# Side-chain swaps in an antibody Fv modelled against a protein adenylyltransferase

The starting design is an antibody Fv set against a largely helical surface of a protein adenylyltransferase, or possibly one domain of it. All structures and outcomes here are computed predictions, untested by experiment.

Target: MVIKNKNLDSKTIIRKIEENKKSLQKWGVKKIGLFGSFLNGKPTKRSDIDVLIVLEKPGFDNYIELKLMLERMFKRKIDLVIEEDLRPELKYVRKEAKYARL

Starting design: VH: QVQLVQSGAEVKKPGASVKVSCKASGYSYTNYILHWVRQAPGQGLEWMGRIYPKYGKAKYAPRLQDRVTMTRDTSTSTVYMELSSLRSEDTAVYYCASLFFWDGYWGQGTTVTVSS VL: DVVMTQSPLSLPVTLGQPASISCKSSQSLEDYTVGIPYNWFQQRPGQSPRRLIYQFDDLDPGVPDRFSGSGSGTDFTLKISRVEAEDVGVYYCLQEGVVTALFGQGTRLEIK

In silico complex, binder last:
């Protein structure tokens, strides 16, 4: 059976994240939200998913494993951004992101 | 298109070190993870470790962690693998690879020969 | 330590016939949140490996649909429905994991 293109939207992305909240909490995620084209635009099948996170204890292993986990979950490249790494001119993203309920 | 281009072949004596380079072109250097994998003659693939070039962070295979170091140079989009205290069993082809979910790219390989 | 075991290690096949390669993990991956994906690589003689299958059963672009992947838990399978001359080479399974990436020993496919 050939798997066809899957249509992702912001509601589906948020719901899937919320279904996995135990795993996210295990990796130290305090907040996780969607921004960028999946929130504000018309994403394509190959558009990156822009995700903003706040980590309880930042660590590169947690960052890498979260990125890999999310990419496996959505079968799509994830642009995973840590809130503390946002440049000052981009901090408005914190207010505009659509956050999952953890 | 994404390409991983490695440095040329090396001949080393036991006890020496070797440093192999891997230059990434055709995509954002900071948004991928590079693995180093080696293959001894007639043998299978052995994972040596990975580096996340954005932060210069690496993880190493436990069998090699005392002898391997992985670094990067962001200005040239290049990562390096250095293996010290070389032995004859380190004779292999060394590959860098982007094994990231969407990036199944391999470098061309670098032959390292360790002989007295 | 987790060990990846492939079988068979040598696989002579008649042109046009099916082939099947098994890969088993020594440890269950059910403790991981999403599961660690298995990939399949082909290494033709004198070439670098290339990916055929990622994340259990997804074909890489340009890979013929005579290749398929399946499996769950600790058992994974690569199938070739009709072996062609260009399929000669060594096939590796890979667990791309949280701590390490682990390769199977390889399966050498030959035309007999």
């Amino acid at each position: 059976m050939v798997i066809k293109n899957k249509n992702l939207d912001s509601k589906t992305i948020i719901r899937k994240i919320e279904e996995n909240k135990k795993s996210l909490q295990k990796w130290g995620v305090k907040k996780i939200g969607l921004f960028g084209s999946f929130l504000n635009g018309k994403p394509t099948k190959r558009s990156d998913i822009d995700v903003l996170i706040v980590l309880e204890k930042p660590g590169f292993d947690n960052y890498i494993e979260l990125k890999l986990m999310l990419e496996r979950m959505f079968k799509r490249k994830i642009d995973l951004v840590i809130e503390e790494d946002l440049r000052p001119e981009l901090k408005y993203v914190r207010k505009e992101a659509k956050y999952a309920r953890l | 298109q994404v390409q991983l281009v490695q440095s040329g072949a090396e001949v080393k004596k036991p006890g020496a070190s070797v440093k192999v380079s891997c230059k990434a072109s055709g995509y954002s250097y900071t948004n991928y993870i590079l693995h180093w994998v080696r293959q001894a003659p007639g043998q299978g693939l052995e994972w040596m470790g990975r580096i996340y070039p954005k932060y210069g962070k690496a993880k190493y295979a436990p069998r090699l962690q005392d002898r391997v170091t992985m670094t990067r140079d962001t200005s040239t989009s290049t990562v390096y693998m250095e293996l010290s205290s070389l032995r004859s069993e380190d004779t292999a082809v060394y590959y860098c690879a982007s094994l990231f979910f969407w990036d199944g790219y391999w470098g061309q390989g670098t032959t390292v020969t360790v002989s007295s | 330590d987790v060990v990846m075991t492939q079988s068979p290690l040598s696989l002579p096949v008649t042109l046009g016939q099916p082939a099947s390669i098994s890969c088993k993990s020594s440890q269950s991956l059910e403790d991981y949140t999403v599961g660690i994906p298995y990939n399949w690589f082909q290494q033709r003689p004198g070439q670098s490996p290339r990916r055929l299958i990622y994340q259990f059963d997804d074909l890489d672009p340009g890979v013929p649909d005579r290749f398929s992947g399946s499996g769950s838990g600790t058992d994974f399978t690569l199938k070739i429905s009709r072996v062609e001359a260009e399929d000669v080479g060594v096939y590796y399974c890979l667990q791309e994991g949280v701590v390490t990436a682990l390769f199977g020993q390889g399966t050498r496919l030959e035309i007999k």

Heavy- and light-chain residues carry the prefixes H: and L:, and target residues carry none. Numbering is sequential along each chain and follows no antibody scheme.

CDR-H2 covers Phe60, Tyr63 and Ile64 and forms salt bridges with Asp61 and Glu65. The aromatic side chains of CDR-H3 lie along Leu68, Glu71 and the Lys75–Arg76–Lys77 loop. The light chain meets Trp27, Glu65, Arg72 and Met73, and L:Asp58 pairs with Lys75. Each round alters the running best, initially this design, and is compared with it.

## Round 1: L:V34Y/L:P37S/L:V98L

Predicted binding is much stronger, and this design becomes the running best. In CDR-L1, L:Val34 touched only Met73, whereas tyrosine also reaches Asn20 and Arg72 and hydrogen-bonds to Lys16. L:Ser37 keeps proline's contact with Arg72. In CDR-L3, L:Leu98 adds Met69 to valine's partners, Trp27 and Glu65. The larger side chains plausibly cover more of the methionine-bearing surface, although no swap can be credited alone.

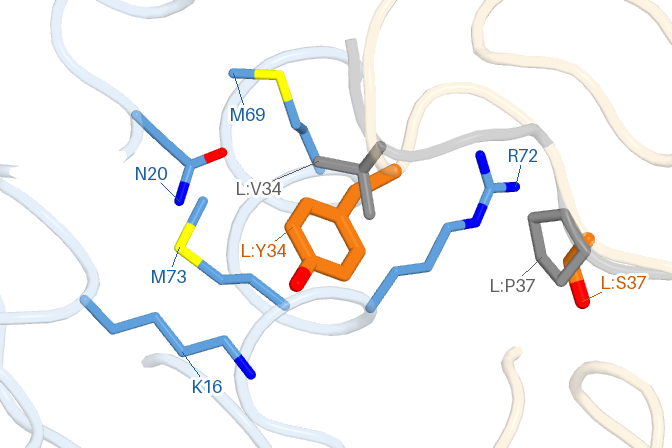
L:V34Y/L:P37S near Lys16, Asn20, Arg72 and Met73, with old side chains gray, new ones orange and target residues blue. Here and below, any dashes link polar atoms that lie close in one sampled model; a bond that most other predictions lack is treated as absent in the text.

## Round 2: H:I33S/L:I36P/L:D58N

This variant ranks far lower and is discarded. H:Ile33 in CDR-H1 lay against Ile64 and Leu68, L:Ile36 grazed Arg72, and L:Asp58 in CDR-L2 paired with Lys75. The variant cannot be placed reliably on the target. Lost hydrophobic bulk, a constrained loop or the missing charge could each be responsible.

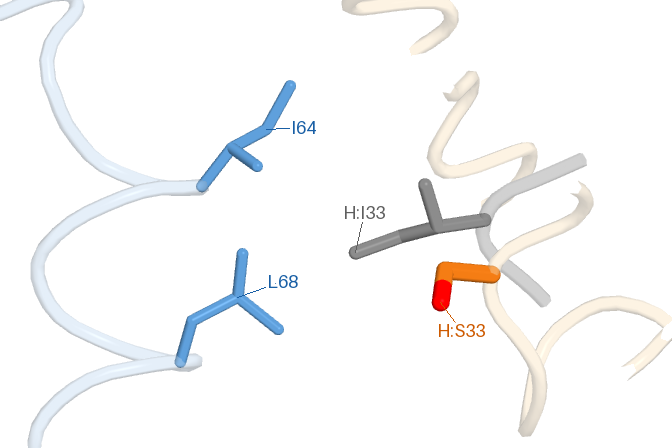
H:I33S beside Ile64 and Leu68.

## Round 3: H:Y55F/L:Y32N

The pair is predicted to boost binding and is carried forward. H:Phe55 rests on Tyr63 as tyrosine did, so that contact needs no hydroxyl. L:Asn32 in CDR-L1 trades ring contacts with Lys26 and Trp27 for a hydrogen bond to Ser23, suggesting that a small polar group suits this edge. The gain comes despite losses elsewhere, including the salt bridge between H:Arg50 and Glu65.

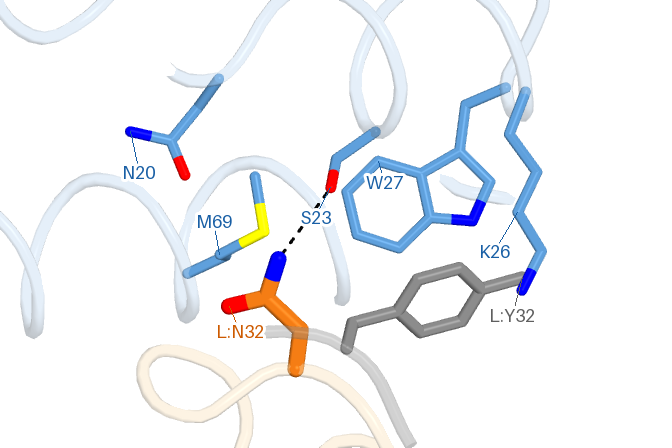
L:Y32N among Asn20, Ser23, Lys26 and Trp27.

## Round 4: H:Y52F/L:S37T

Predicted binding is much weaker, so the running best stands. H:Tyr52 in CDR-H2 contacted Tyr63, Ile64 and Lys67, and L:Ser37 met Arg72. Removing a hydroxyl from one and adding a methyl to the other leaves no dependable model of the complex. The earlier contacts do not explain so large an effect.

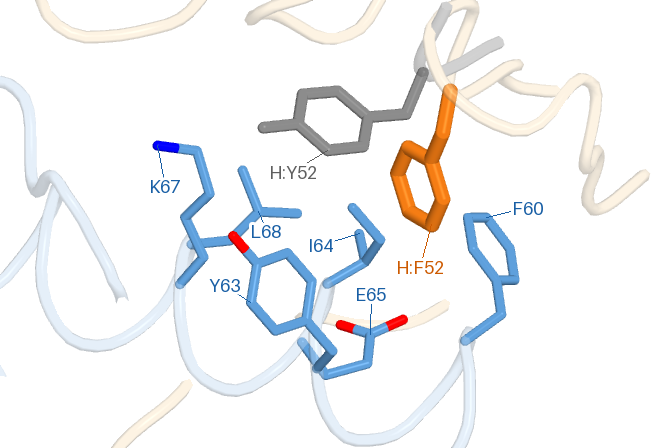
H:Y52F near Tyr63, Ile64 and Lys67.

## Round 5: H:W102F/H:D103F

This design ranks higher and takes over as the running best. H:Trp102 touched Glu71 and Lys77, but neither new CDR-H3 phenylalanine holds a lasting target contact. Instead, H:Phe100 picks up both residues, and L:Asn32 reaches Met69. The benefit therefore seems indirect, perhaps from a reshaped loop.

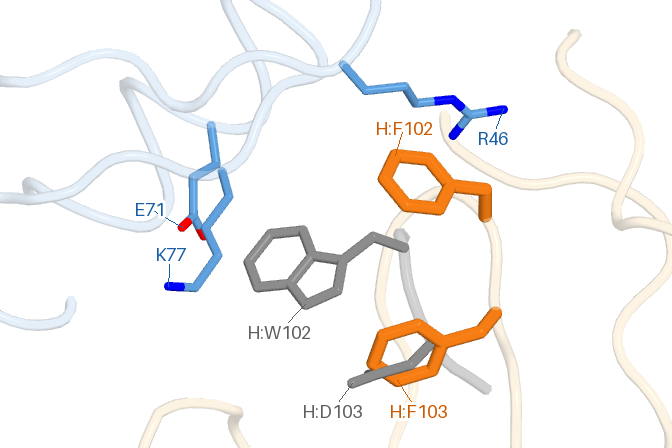
H:W102F/H:D103F with Glu71 and Lys77.

## Round 6: H:S28T/H:F101T/L:F56N

These swaps are predicted to diminish binding sharply and are dropped. H:Phe101 spanned Glu71, Arg72 and Lys75, while threonine keeps no consistent hold on them. H:Phe102 gains Lys75 and Arg76, but H:Phe100 loses Lys77. The other swapped positions engage the target neither before nor after, making the missing ring the likeliest cause, though indirect effects remain possible.

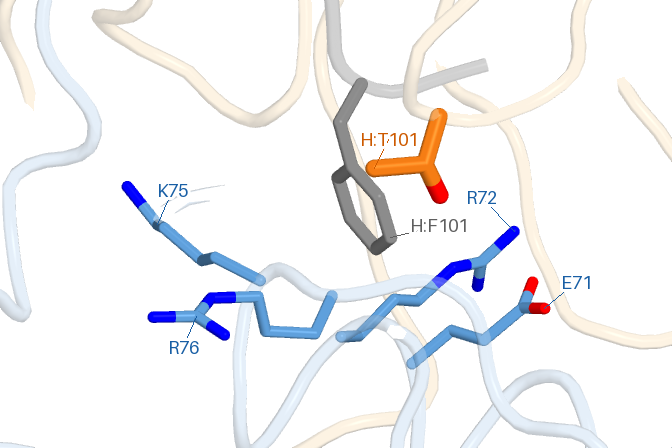
H:F101T facing Glu71, Arg72, Lys75 and Arg76.

## Round 7: H:F101T/L:E96D

The variant is predicted to bind worse and is set aside. H:Thr101 only brushes Glu71. In CDR-L3, L:Asp96 preserves the salt bridge with Arg72 and adds a backbone hydrogen bond, but lacks glutamate's close packing. This second decline with H:F101T suggests that a broad ring suits the long, partly aliphatic side chains opposite, although the swap is never tested alone.

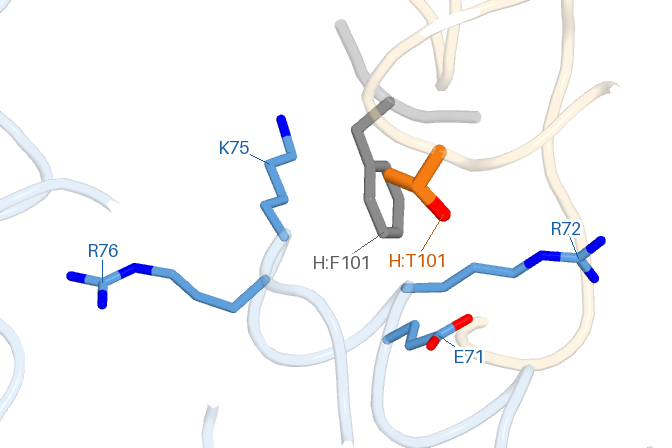
H:F101T with Glu71, Arg72 and Lys75.

## Round 8: H:Y52M/L:Y34S

The design ranks far below the running best and is not kept. H:Met52 contacts Tyr63 and Ile64, where tyrosine now contacts Ile64 and Lys67. L:Ser34 gives up Asn20 and Met73 and merely skims Leu68 and Arg72. The Fv shifts on the target, and H:Phe100 loses Glu71 and Lys77, so one or both tyrosines may help fix its orientation.

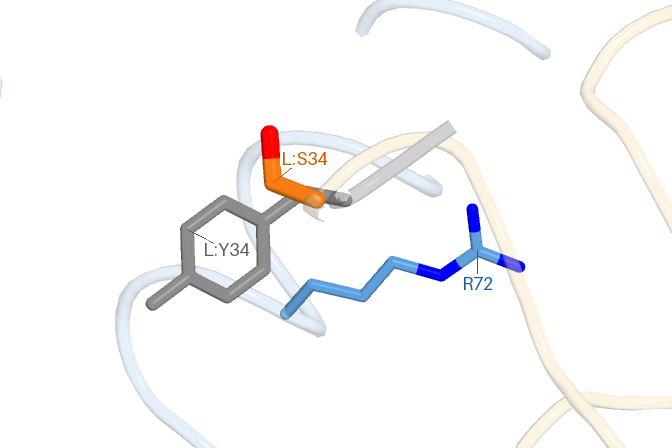
L:Y34S near Arg72, with the old binder superimposed on the new pose.

## Round 9: L:D58W/L:V99R

Predicted binding is far weaker, and neither swap is retained. L:Asp58 paired with Lys75, and L:Val99 in CDR-L3 sat against Glu65. No credible binding arrangement emerges. Tryptophan cannot form the salt bridge, and arginine, though opposite in charge to Glu65, may be too large for its site.

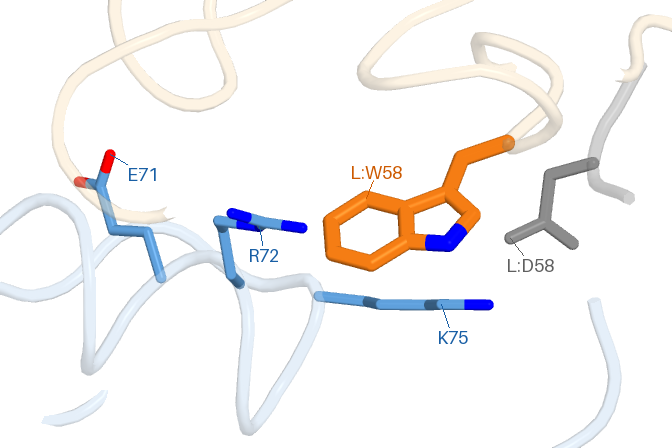
L:D58W beside Glu71, Arg72 and Lys75.

## Round 10: H:F100L/L:S37Y

This pair ranks much lower, leaving the running best in place. H:Leu100 fails to maintain phenylalanine's contacts with Glu71 and Lys77, so hydrophobicity alone may not suffice there. L:Tyr37 still meets Arg72, but L:Gln55 no longer lies against that arginine and L:Asn32 loses Asn20 and Met69, possibly through crowding.

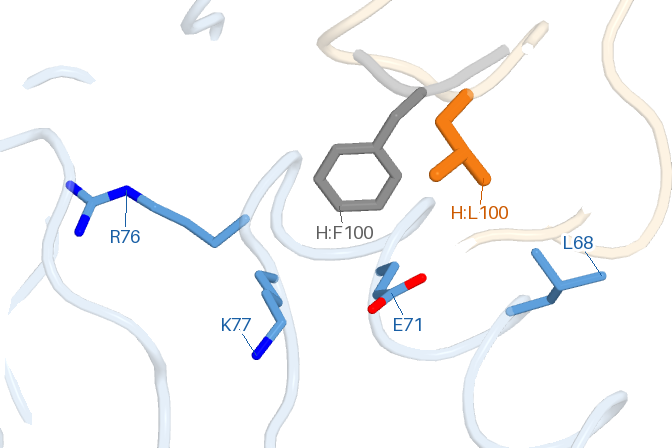
H:F100L near Leu68, Glu71 and Lys77.

## Round 11: H:F102D/L:G97Y

The variant is predicted to bind much worse and is abandoned. Neither residue at H:102 engages the target steadily. In CDR-L3, L:Gly97 made a backbone hydrogen bond with Arg72 that tyrosine lacks, and L:Ser37 and L:Glu96 also stop nestling against Arg72. Although L:Leu98 gains a backbone bond to it, the new ring may disrupt the arginine's pocket.

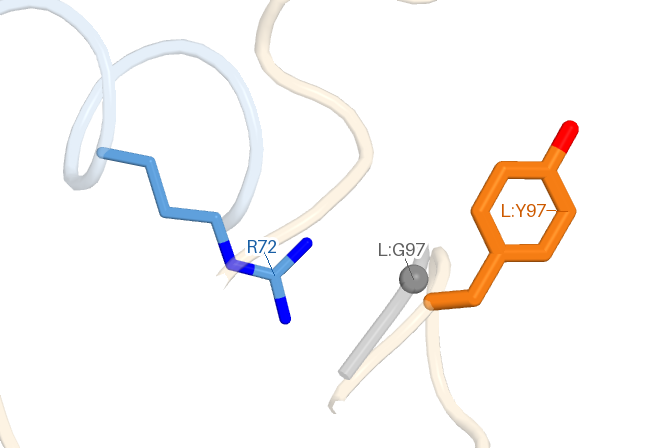
L:G97Y beside Arg72.

## Round 12: L:I36T/L:S37P

Predicted binding is weaker, so the running best is unchanged. L:Thr36 grazes Arg72 as isoleucine did, and the restored proline contacts it as serine did. L:Glu30 gains a salt bridge with Arg72, but L:Asn32 loses Asn20 and Met69, and L:Tyr34 loses Met73. The cost may lie in how CDR-L1 presents these neighbours.

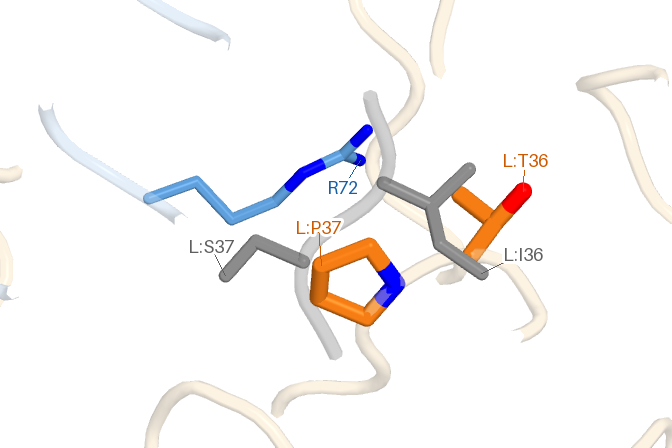
L:I36T/L:S37P around Arg72.

## Round 13: H:R50K/L:S37K

The design ranks far lower and is rejected. H:Arg50 in CDR-H2 had only glancing contact with Ile64, Glu65 and Leu68, while L:Ser37 lay against Arg72. The variant's placement is too uncertain to read. Lysine beside Arg72 could be repulsive, but its effect cannot be separated from the heavy-chain swap.

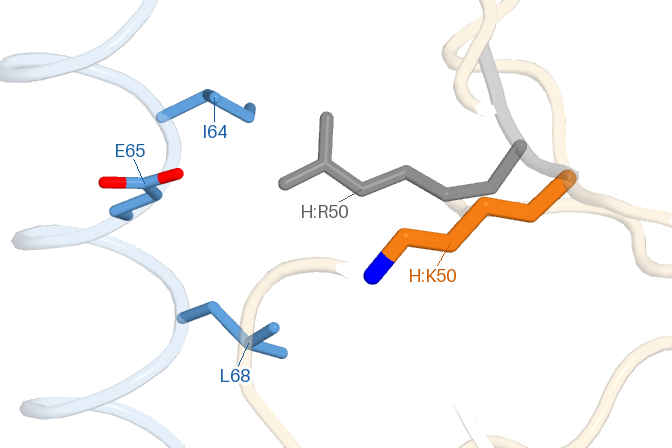
H:R50K near Ile64, Glu65 and Leu68.

## Round 14: L:D58T/L:G97R

The swaps are predicted to diminish binding and are not adopted. L:Thr58 replaces the salt bridge to Lys75 with a hydrogen bond. L:Arg97 keeps the backbone bond with Arg72, so that interaction does not require glycine, but L:Glu96 packs less closely there. Both swaps make the binder more positive opposite basic residues, a plausible reason for the decline.

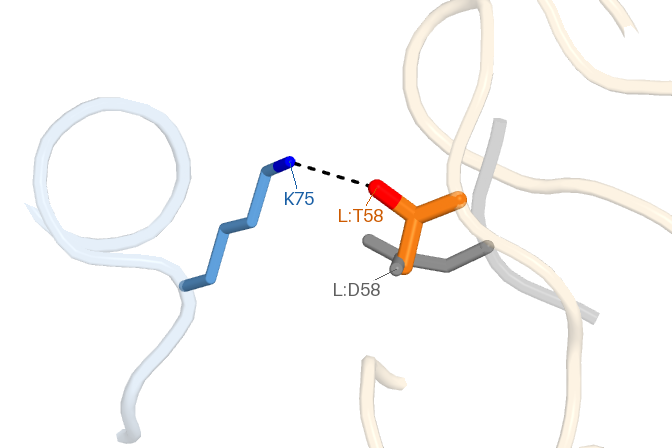
L:D58T facing Lys75.

## Round 15: H:R50T/L:D58S

Predicted binding is much weaker, and the running best is retained. H:Thr50 lacks even arginine's light contacts, and L:Ser58 offers Lys75 a hydrogen bond in place of charge pairing. Nearby contacts rearrange, with H:Tyr52 losing Lys67 and H:Phe100 exchanging Lys77 for Leu68. Every variant lacking L:Asp58 ranks lower, which suggests its charge matters, though each carries another swap.

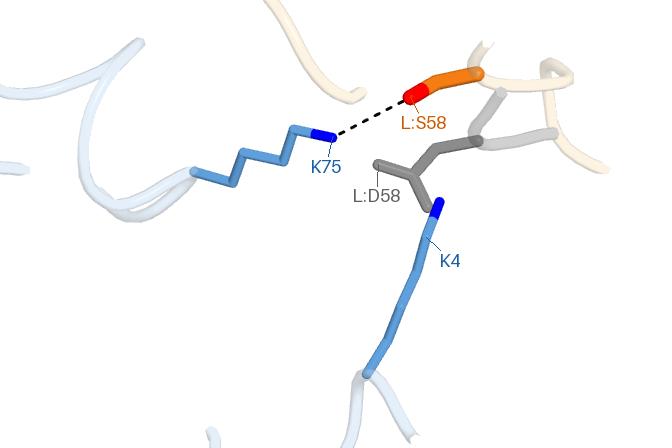
L:D58S with Lys4 and Lys75.

## The resulting design

The best design overall comes from round 5 and combines H:Y55F/H:W102F/H:D103F with L:Y32N/L:V34Y/L:P37S/L:V98L. It ranks far above the start, and its predicted interface is moderately confident.

Final design: VH: QVQLVQSGAEVKKPGASVKVSCKASGYSYTNYILHWVRQAPGQGLEWMGRIYPKFGKAKYAPRLQDRVTMTRDTSTSTVYMELSSLRSEDTAVYYCASLFFFFGYWGQGTTVTVSS VL: DVVMTQSPLSLPVTLGQPASISCKSSQSLEDNTYGISYNWFQQRPGQSPRRLIYQFDDLDPGVPDRFSGSGSGTDFTLKISRVEAEDVGVYYCLQEGLVTALFGQGTRLEIK

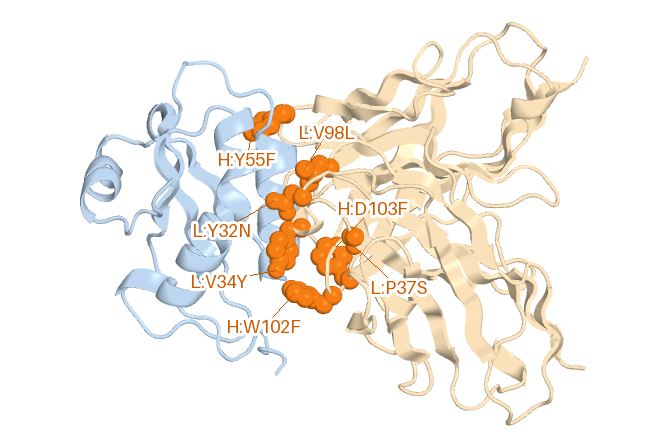
The whole final complex, with the target pale blue, the binder pale orange and side chains that differ from the start as orange spheres.

## What the target wants from a binder

Because the swaps come in groups, preferences at single positions are inferences. The predictions favor acidic partners for the target's basic residues: L:Glu96 for Arg72, and L:Asp57 and L:Asp58 for Lys75. Around Arg72 they favor compact L:Ser37 and L:Gly97, with hydrogen bonds from L:Gly35, L:Gln55 and L:Gly97 that involve backbone atoms.

They also favor rings at H:Phe100 and H:Phe101 across Glu71, Arg72, Lys75 and Lys77, and at H:Tyr52 and H:Phe55 along Tyr63, Ile64 and Lys67. Aliphatic H:Ile33 and L:Leu98 suit Leu68, with the leucine extending to Trp27 and Met69. L:Tyr34 spans Asn20 and Met73, beside the small polar L:Asn32.

The predictions argue against shrinking H:Phe100, H:Phe101 or L:Tyr34, neutralizing L:Asp58, and adding bulk or positive charge around Arg72. Even conservative swaps at H:Arg50 and H:Tyr52 appear only in much lower-ranked designs.